# Mutating a minibinder against MazG nucleotide pyrophosphohydrolase

An exposed leucine, flanked by lysines, marked one end of a largely helical site on MazG nucleotide pyrophosphohydrolase. Farther along, the surface mixed more leucines with threonines and acidic residues.

Target sequence: MEKLIKQIKQWADDKGILAKATPTKQALKTLEECTELLTAIADDDGTEIKDAIGDIVVTLIIQCEMQNLNFIDCVQSAYDVISKRTGKMINGQFVKDK

Starting binder, 85 residues: MREMYFRAMEYIQFLYDATGSPRVKKAIGIVIGMASDFFAKNSARMSEDEMEEFPKVLIRIAQIFEPAMERHGDKLSINVLEYLN

Modelled complex:
């Protein structure tokens, strides 16, 4: 995973993305890719779903690089919180207790 | 600037109202919610350049939904660029 993250960062740098974008513009790109995932789900298209998930993750890796955050640390921090959280599945969504 | 955001959102709302597909309608509704929440939380702190980009992203989002709607049996007589002209 770490090698792939490094390759994605290098690609973004080579394309000039890191020099041209702002954190807000990059977050808007993530919204755009989430739209691709939603249409892929509506289509029941497994290939498009896989591609959209990958594209979303790529936007988040680039976001971390822009803001001087480590992507794995961000994911670990989120897991540390959710591993202690209690709640139940309601209507296909996890609903936390508090 | 803010005017273009609202016009782009108005068009996406039109797509929401126009689709006969429950799956596509759900997808559009979610994106309307996400975009409006993003704008409400961030618009006061956005630079002019960022504020110009947001409507462009919404235009691209509309252009993602248009073929999805057609794949699901909807017929559209106008596209987002024609609407915003």

All structures and changes in binding described here came from computation, and none was checked by measurement.

At the start, the binder's helices 2 and 3 lay along the site. Its Phe38, Phe54 and Val57 surrounded that leucine, target Leu28, while its Val31, Ile61, Ile64 and Phe65 covered target Thr35. Each trial mutated the working design, meaning the best design up to that point.

## Trial 1: E50K+V57I+R60P

With E50K+V57I+R60P, recognition of the target was predicted to deteriorate. Binder Glu50 had hydrogen-bonded to target Thr22, Val57 had touched target Leu28, and Arg60 had formed a salt bridge with target Glu32. The variant could not be placed reliably and was dropped. Proline may have distorted helix 3, although its effect was not isolated.

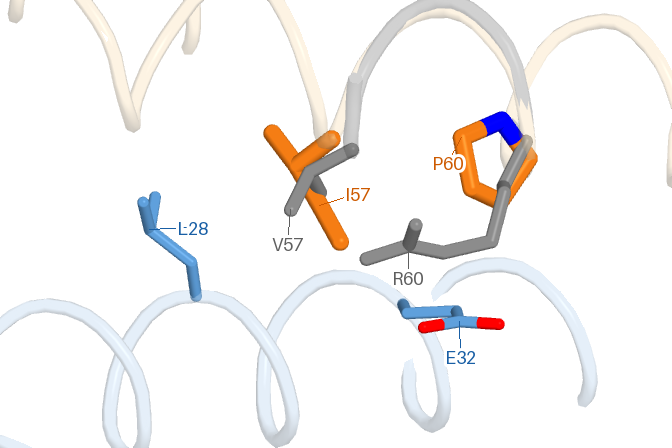
V57I and R60P beside target Leu28 and Glu32, with old side chains in gray, new ones in orange and target residues in blue. Here and below, any dashes link polar atoms that lie close in one sampled model; the text goes by what most predictions agree on, which may be fewer bonds.

## Trial 2: I30V+V31Y+R71A

The I30V+V31Y+R71A variant was expected to bind far less tightly than the working design. Binder Ile30 had rested on target Leu38 and Val31 on target Thr35, while Arg71 had paired with target Asp43. No dependable arrangement emerged for the variant, so crowding by the bulky tyrosine was only one possible cause.

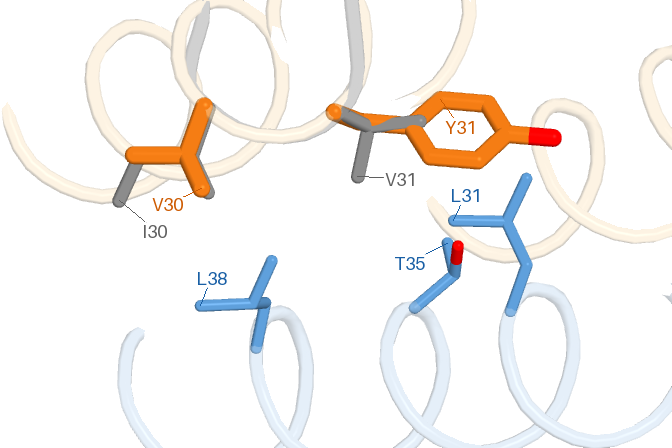
V31Y and I30V, laid onto the earlier design's pose, with target Leu31, Thr35 and Leu38.

## Trial 3: I61Q

With I61Q on the binder, predicted affinity decreased. The isoleucine had lain against target Leu31, Glu32 and Thr35, in the middle of the site. The glutamine variant's binding position was uncertain, leaving no new contacts to explain the decline.

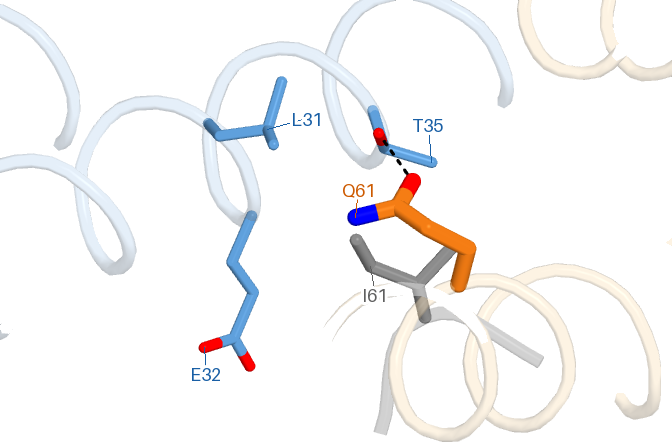
I61Q next to target Leu31, Glu32 and Thr35.

## Trial 4: E50N

Once E50N was made, modelled recognition worsened. Binder Glu50 had hydrogen-bonded to target Thr22 and leaned on target Thr24, where a loop met the helix. The shorter, neutral asparagine may have been a poorer partner for the threonine hydroxyl, but the complex was too uncertain to show this.

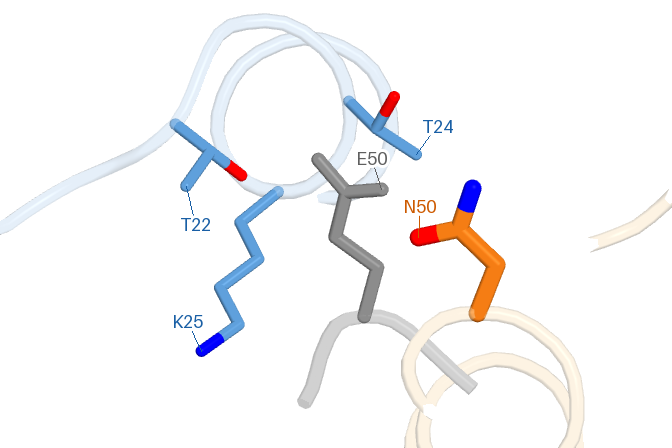
E50N near target Thr22, Thr24 and Lys25.

## Trial 5: R23Q+F38Y

Taken as a pair, R23Q+F38Y was predicted to loosen binding. Binder Arg23 had touched target Ala42 and formed a salt bridge with Asp44, while binder Phe38 had covered target Thr24, Ala27 and Leu28. The variant had no trustworthy placement. Either the lost charge or the added hydroxyl could have been responsible, and the starting sequence remained the working design.

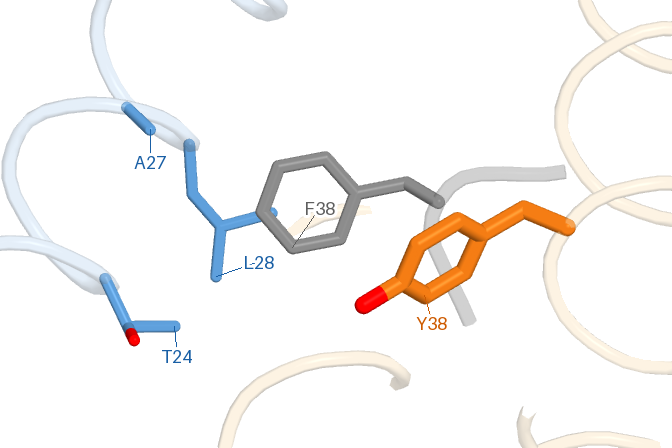
F38Y with target Thr24, Ala27 and Leu28.

## Trial 6: V31S+E53F

With V31S+E53F on the binder, computed affinity increased. Ser31 hydrogen-bonded to target Thr35, which valine had only touched. Phe53 kept the glutamate's contact with target Lys25 and also reached Leu28. Pairing two hydroxyls and covering a leucine with an aromatic ring were both plausible gains, though the trial did not separate them. Both mutations entered the working design.

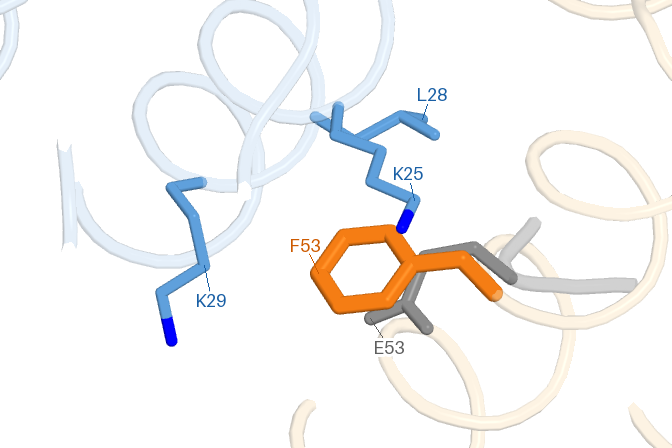
E53F beside target Lys25, Leu28 and Lys29.

## Trial 7: P55V+A68L

When P55V+A68L was introduced, predicted recognition deteriorated sharply. Binder position 55 made no lasting target contact as either residue. Leu68 kept alanine's contact with target Thr39 and added Ala42, but binder Val57 came away from target Leu28. Extra bulk or the loss of proline may have shifted helix 3, and the pair was discarded.

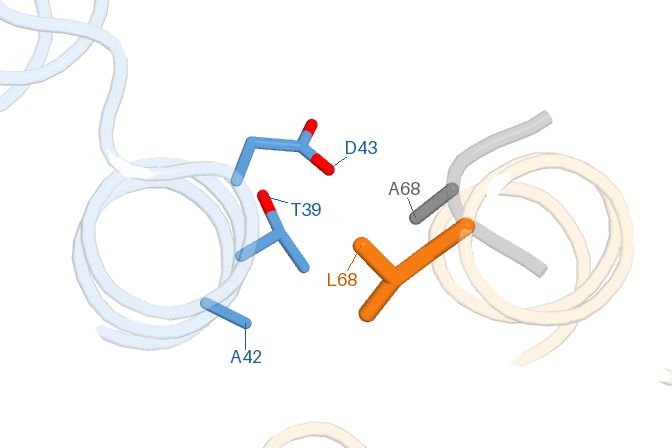
A68L with target Thr39, Ala42 and Asp43.

## Trial 8: S36R+I64E+P67G

The S36R+I64E+P67G variant was expected to bind more tightly than the working design. Binder Ile64 had touched target Thr35, Glu36 and Thr39. Glu64 stayed against Glu36 and Thr39 and hydrogen-bonded to the latter, perhaps offsetting the repulsion between the glutamates. Binder positions 36 and 67 had no persistent target contact before or after, but could have acted indirectly. All three mutations were carried forward.

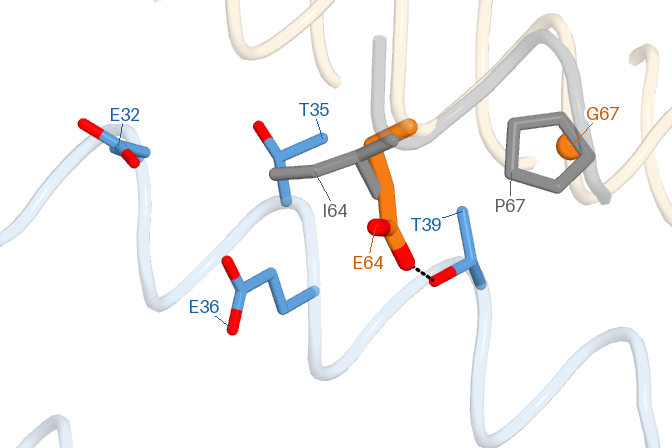
I64E and P67G with target Glu32, Thr35, Glu36 and Thr39.

## Trial 9: R60H

With R60H on the binder, predicted affinity roughly matched that of the working design. Arg60 had formed a salt bridge with target Glu32 but also sat near the positive target Lys29. Histidine hydrogen-bonded to Glu32 instead, so relief from repulsion may have balanced the lost bridge. The working design kept Arg60.

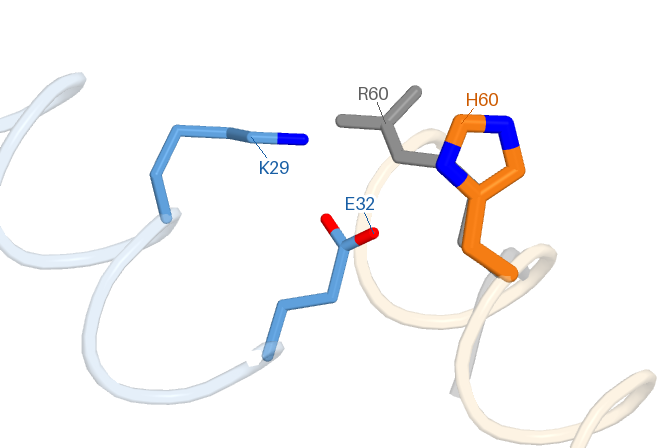
R60H near target Lys29 and Glu32.

## Trial 10: F54L+R60Y

After F54L+R60Y, recognition was predicted to decline. Leu54 still touched target Leu28, while Tyr60 lay against target Glu32 and Glu36, trading the salt bridge with the first for a hydrogen bond to the second. Binder Met34 and Ile61 gained contact with target Leu31, but binder Phe38 lost both Leu31 and Ala27. This rearrangement apparently cost more than it returned.

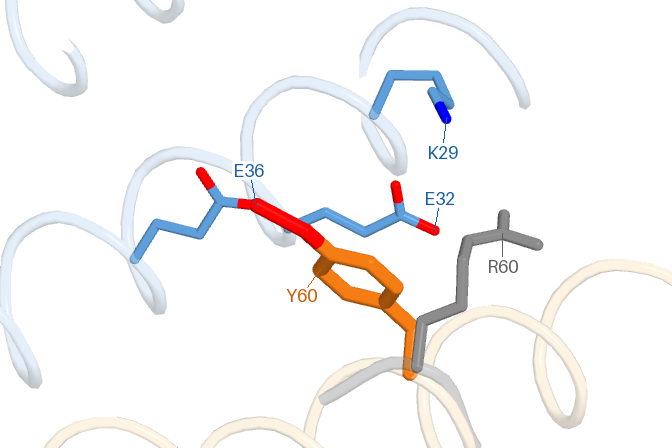
R60Y with target Lys29, Glu32 and Glu36.

## Trial 11: F54M+R60D+A68Q

Taken together, F54M+R60D+A68Q gave much weaker modelled binding. Met54 remained on target Leu28, and Gln68 added a hydrogen bond to the backbone of target Thr39. Asp60, however, put a negative charge beside target Glu32 in place of a salt bridge, a likely penalty. Target Thr35 also lost its hydrogen bond with binder Ser31 and its contact with binder Phe65.

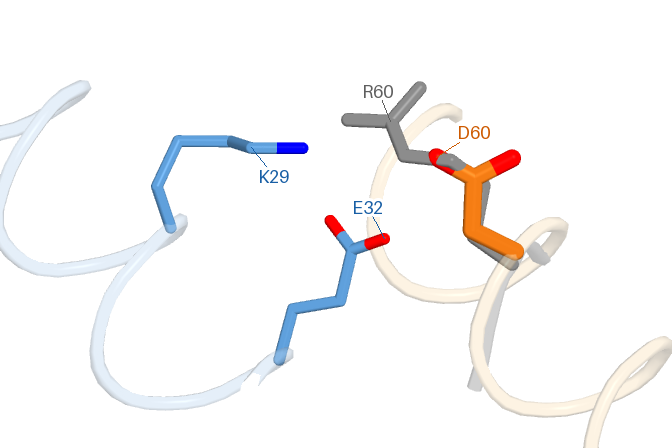
R60D beside target Lys29 and Glu32.

## Trial 12: F65I+A68S+R71A

With F65I+A68S+R71A on the binder, computed affinity was about unchanged. Ile65 only grazed target Thr35 and Thr39, which phenylalanine had covered, and Ala71 gave up the salt bridge to target Asp43. In possible compensation, Ser68 hydrogen-bonded to Asp43 and binder Arg23 regained its bridge to target Asp44. The mutations were not adopted.

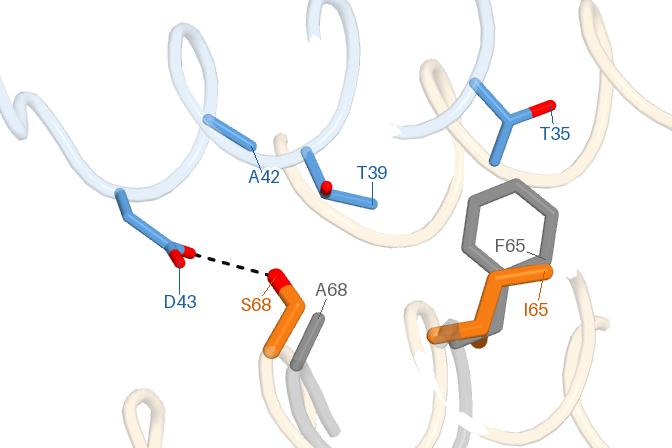
A68S and F65I with target Thr35, Thr39, Ala42 and Asp43.

## Trial 13: F38Y+E64K

Once F38Y+E64K was made, predicted recognition fell steeply. Tyr38 held target Thr24 and Leu28 but lost Ala27 and Leu31. Lys64 formed a salt bridge with target Glu36 but left Thr39, and the hydrogen bond from binder Ser31 to target Thr35 also disappeared. The new charge pair seemingly could not repay these losses. As in trial 5, the tyrosine was not tested alone.

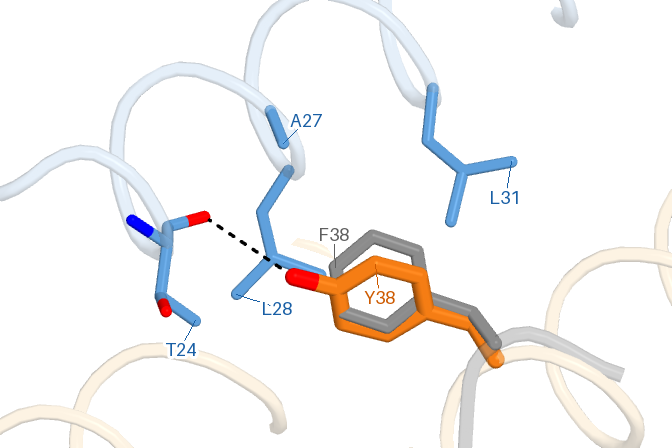
F38Y near target Thr24, Ala27, Leu28 and Leu31.

## Trial 14: F53I+F65E+A68K

The F53I+F65E+A68K variant was expected to bind far more weakly than the working design. Binder Phe53 had covered target Lys25 and Leu28, Phe65 had lain over target Thr35 and Thr39, and Ala68 had also met Thr39. Replacing this nonpolar surface with a smaller side chain and two charges may have undone the packing, but no reliable complex was available to check.

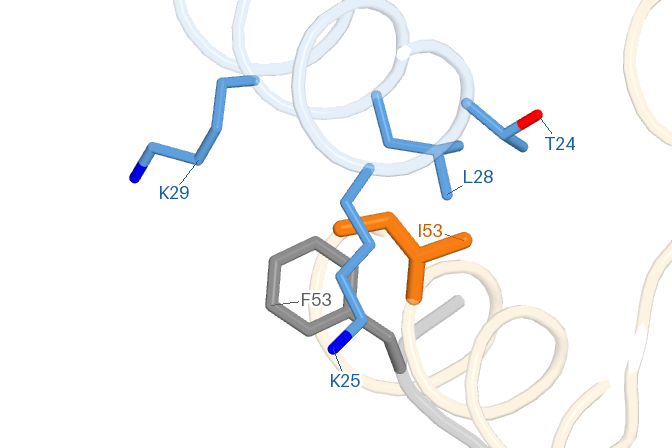
F53I, laid onto the earlier design's pose, with target Thr24, Lys25, Leu28 and Lys29.

## Trial 15: F53E+E64I

With F53E+E64I on the binder, predicted affinity decreased. Both mutations restored starting residues. Glu53 touched target Lys25 but no longer Leu28, and Ile64 lay against target Thr35, Glu36 and Thr39 without the hydrogen bond. This suggested that Phe53, Glu64 or both had contributed to the earlier gains, and both stayed.

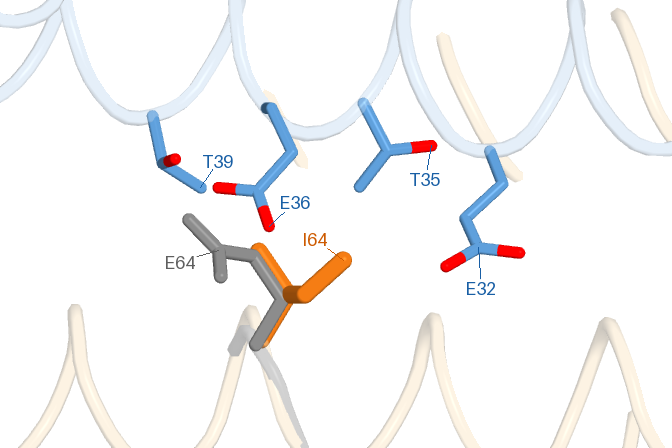
E64I beside target Glu32, Thr35, Glu36 and Thr39.

## Trial 16: I61D

When I61D was made, recognition was predicted to improve. Isoleucine had touched target Glu32 and Thr35, whereas aspartate touched only Thr35. Meanwhile, binder Met34 settled against target Leu31 and Cys34, and binder Val57 reached target Glu32. The compact side chain may have let its neighbours approach more closely, as the longer glutamine tried in an earlier background perhaps could not. Asp61 joined the working design.

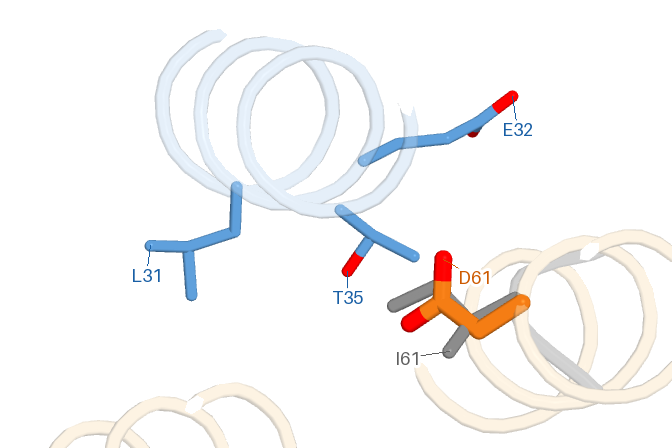
I61D with target Leu31, Glu32 and Thr35.

## Trial 17: M34K+F38S

As a pair, M34K+F38S was predicted to weaken binding greatly. Binder Met34 had rested on target Leu31 and Cys34, but lysine found no stable partner. Ser38 merely brushed target Leu31, where phenylalanine had also spanned Thr24, Ala27 and Leu28. The lost hydrophobic cover probably outweighed a new hydrogen bond from binder Asp61 to target Thr35, which replaced the one from binder Ser31.

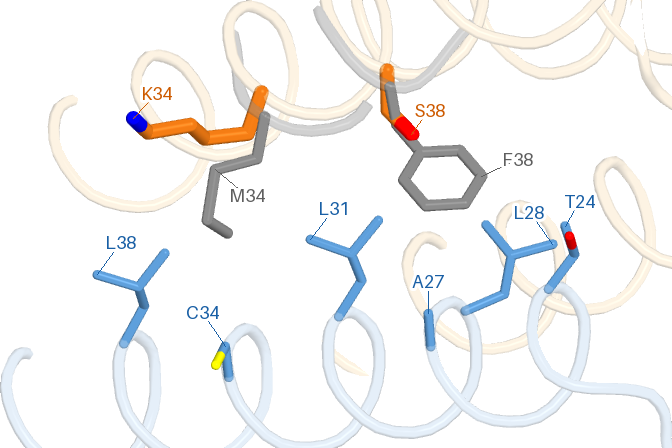
F38S and M34K with target Thr24, Ala27, Leu28, Leu31, Cys34 and Leu38.

## Trial 18: E50Y+D61H

With E50Y+D61H on the binder, computed affinity dropped far below that of the working design. Binder Glu50 had hydrogen-bonded to target Thr22, and Asp61 had sat against target Thr35. Larger rings may have fitted poorly at either position, though the variant's placement was too doubtful to tell. Neither mutation was kept.

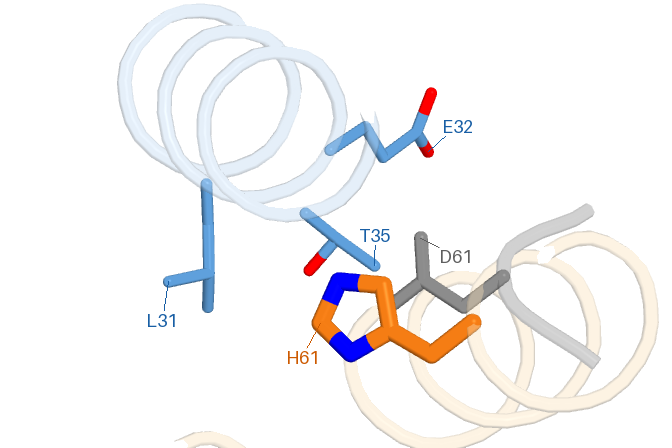
D61H near target Leu31, Glu32 and Thr35.

## The resulting design: V31S+S36R+E53F+I61D+I64E+P67G

The best design overall came from trial 16 and also carried the mutations of trials 6 and 8. It was predicted to bind far better than the starting design, with a confidently modelled interface.

Final sequence: MREMYFRAMEYIQFLYDATGSPRVKKAIGISIGMARDFFAKNSARMSEDEMEFFPKVLIRDAQEFEGAMERHGDKLSINVLEYLN

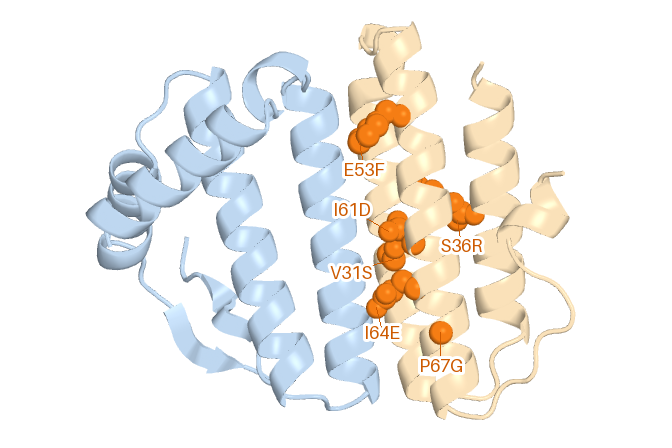
The whole final complex, with the target in pale blue, the binder in pale orange and side chains that differ from the start as orange spheres.

## What the target wanted from a binder

The predictions favored hydrophobic cover over the target's leucines. Binder Phe38, Phe53, Phe54 and Val57 enclosed target Leu28, binder Met34 and Phe38 covered target Leu31, and binder Ala27 and Ile30 met target Leu38.

Around target Thr35 and Thr39, the favored designs were more polar. They had a small hydroxyl at binder position 31, a hydrogen-bonding glutamate at 64 and a short aspartate at 61, the only gain traced to a single mutation. Glutamate was preferred at binder position 50, facing target Thr22, while arginine or histidine served at 60, facing target Glu32. Binder Phe65 and Arg71 proved replaceable in a variant where Ser68 engaged target Asp43.

The predictions argued against asparagine at binder position 50 and glutamine at 61. Less directly, since these came in combinations, they disfavored replacing Phe38, putting lysine at 34 or 64, proline or aspartate at 60 or glutamate at 65, and adding bulk at 31 or 68.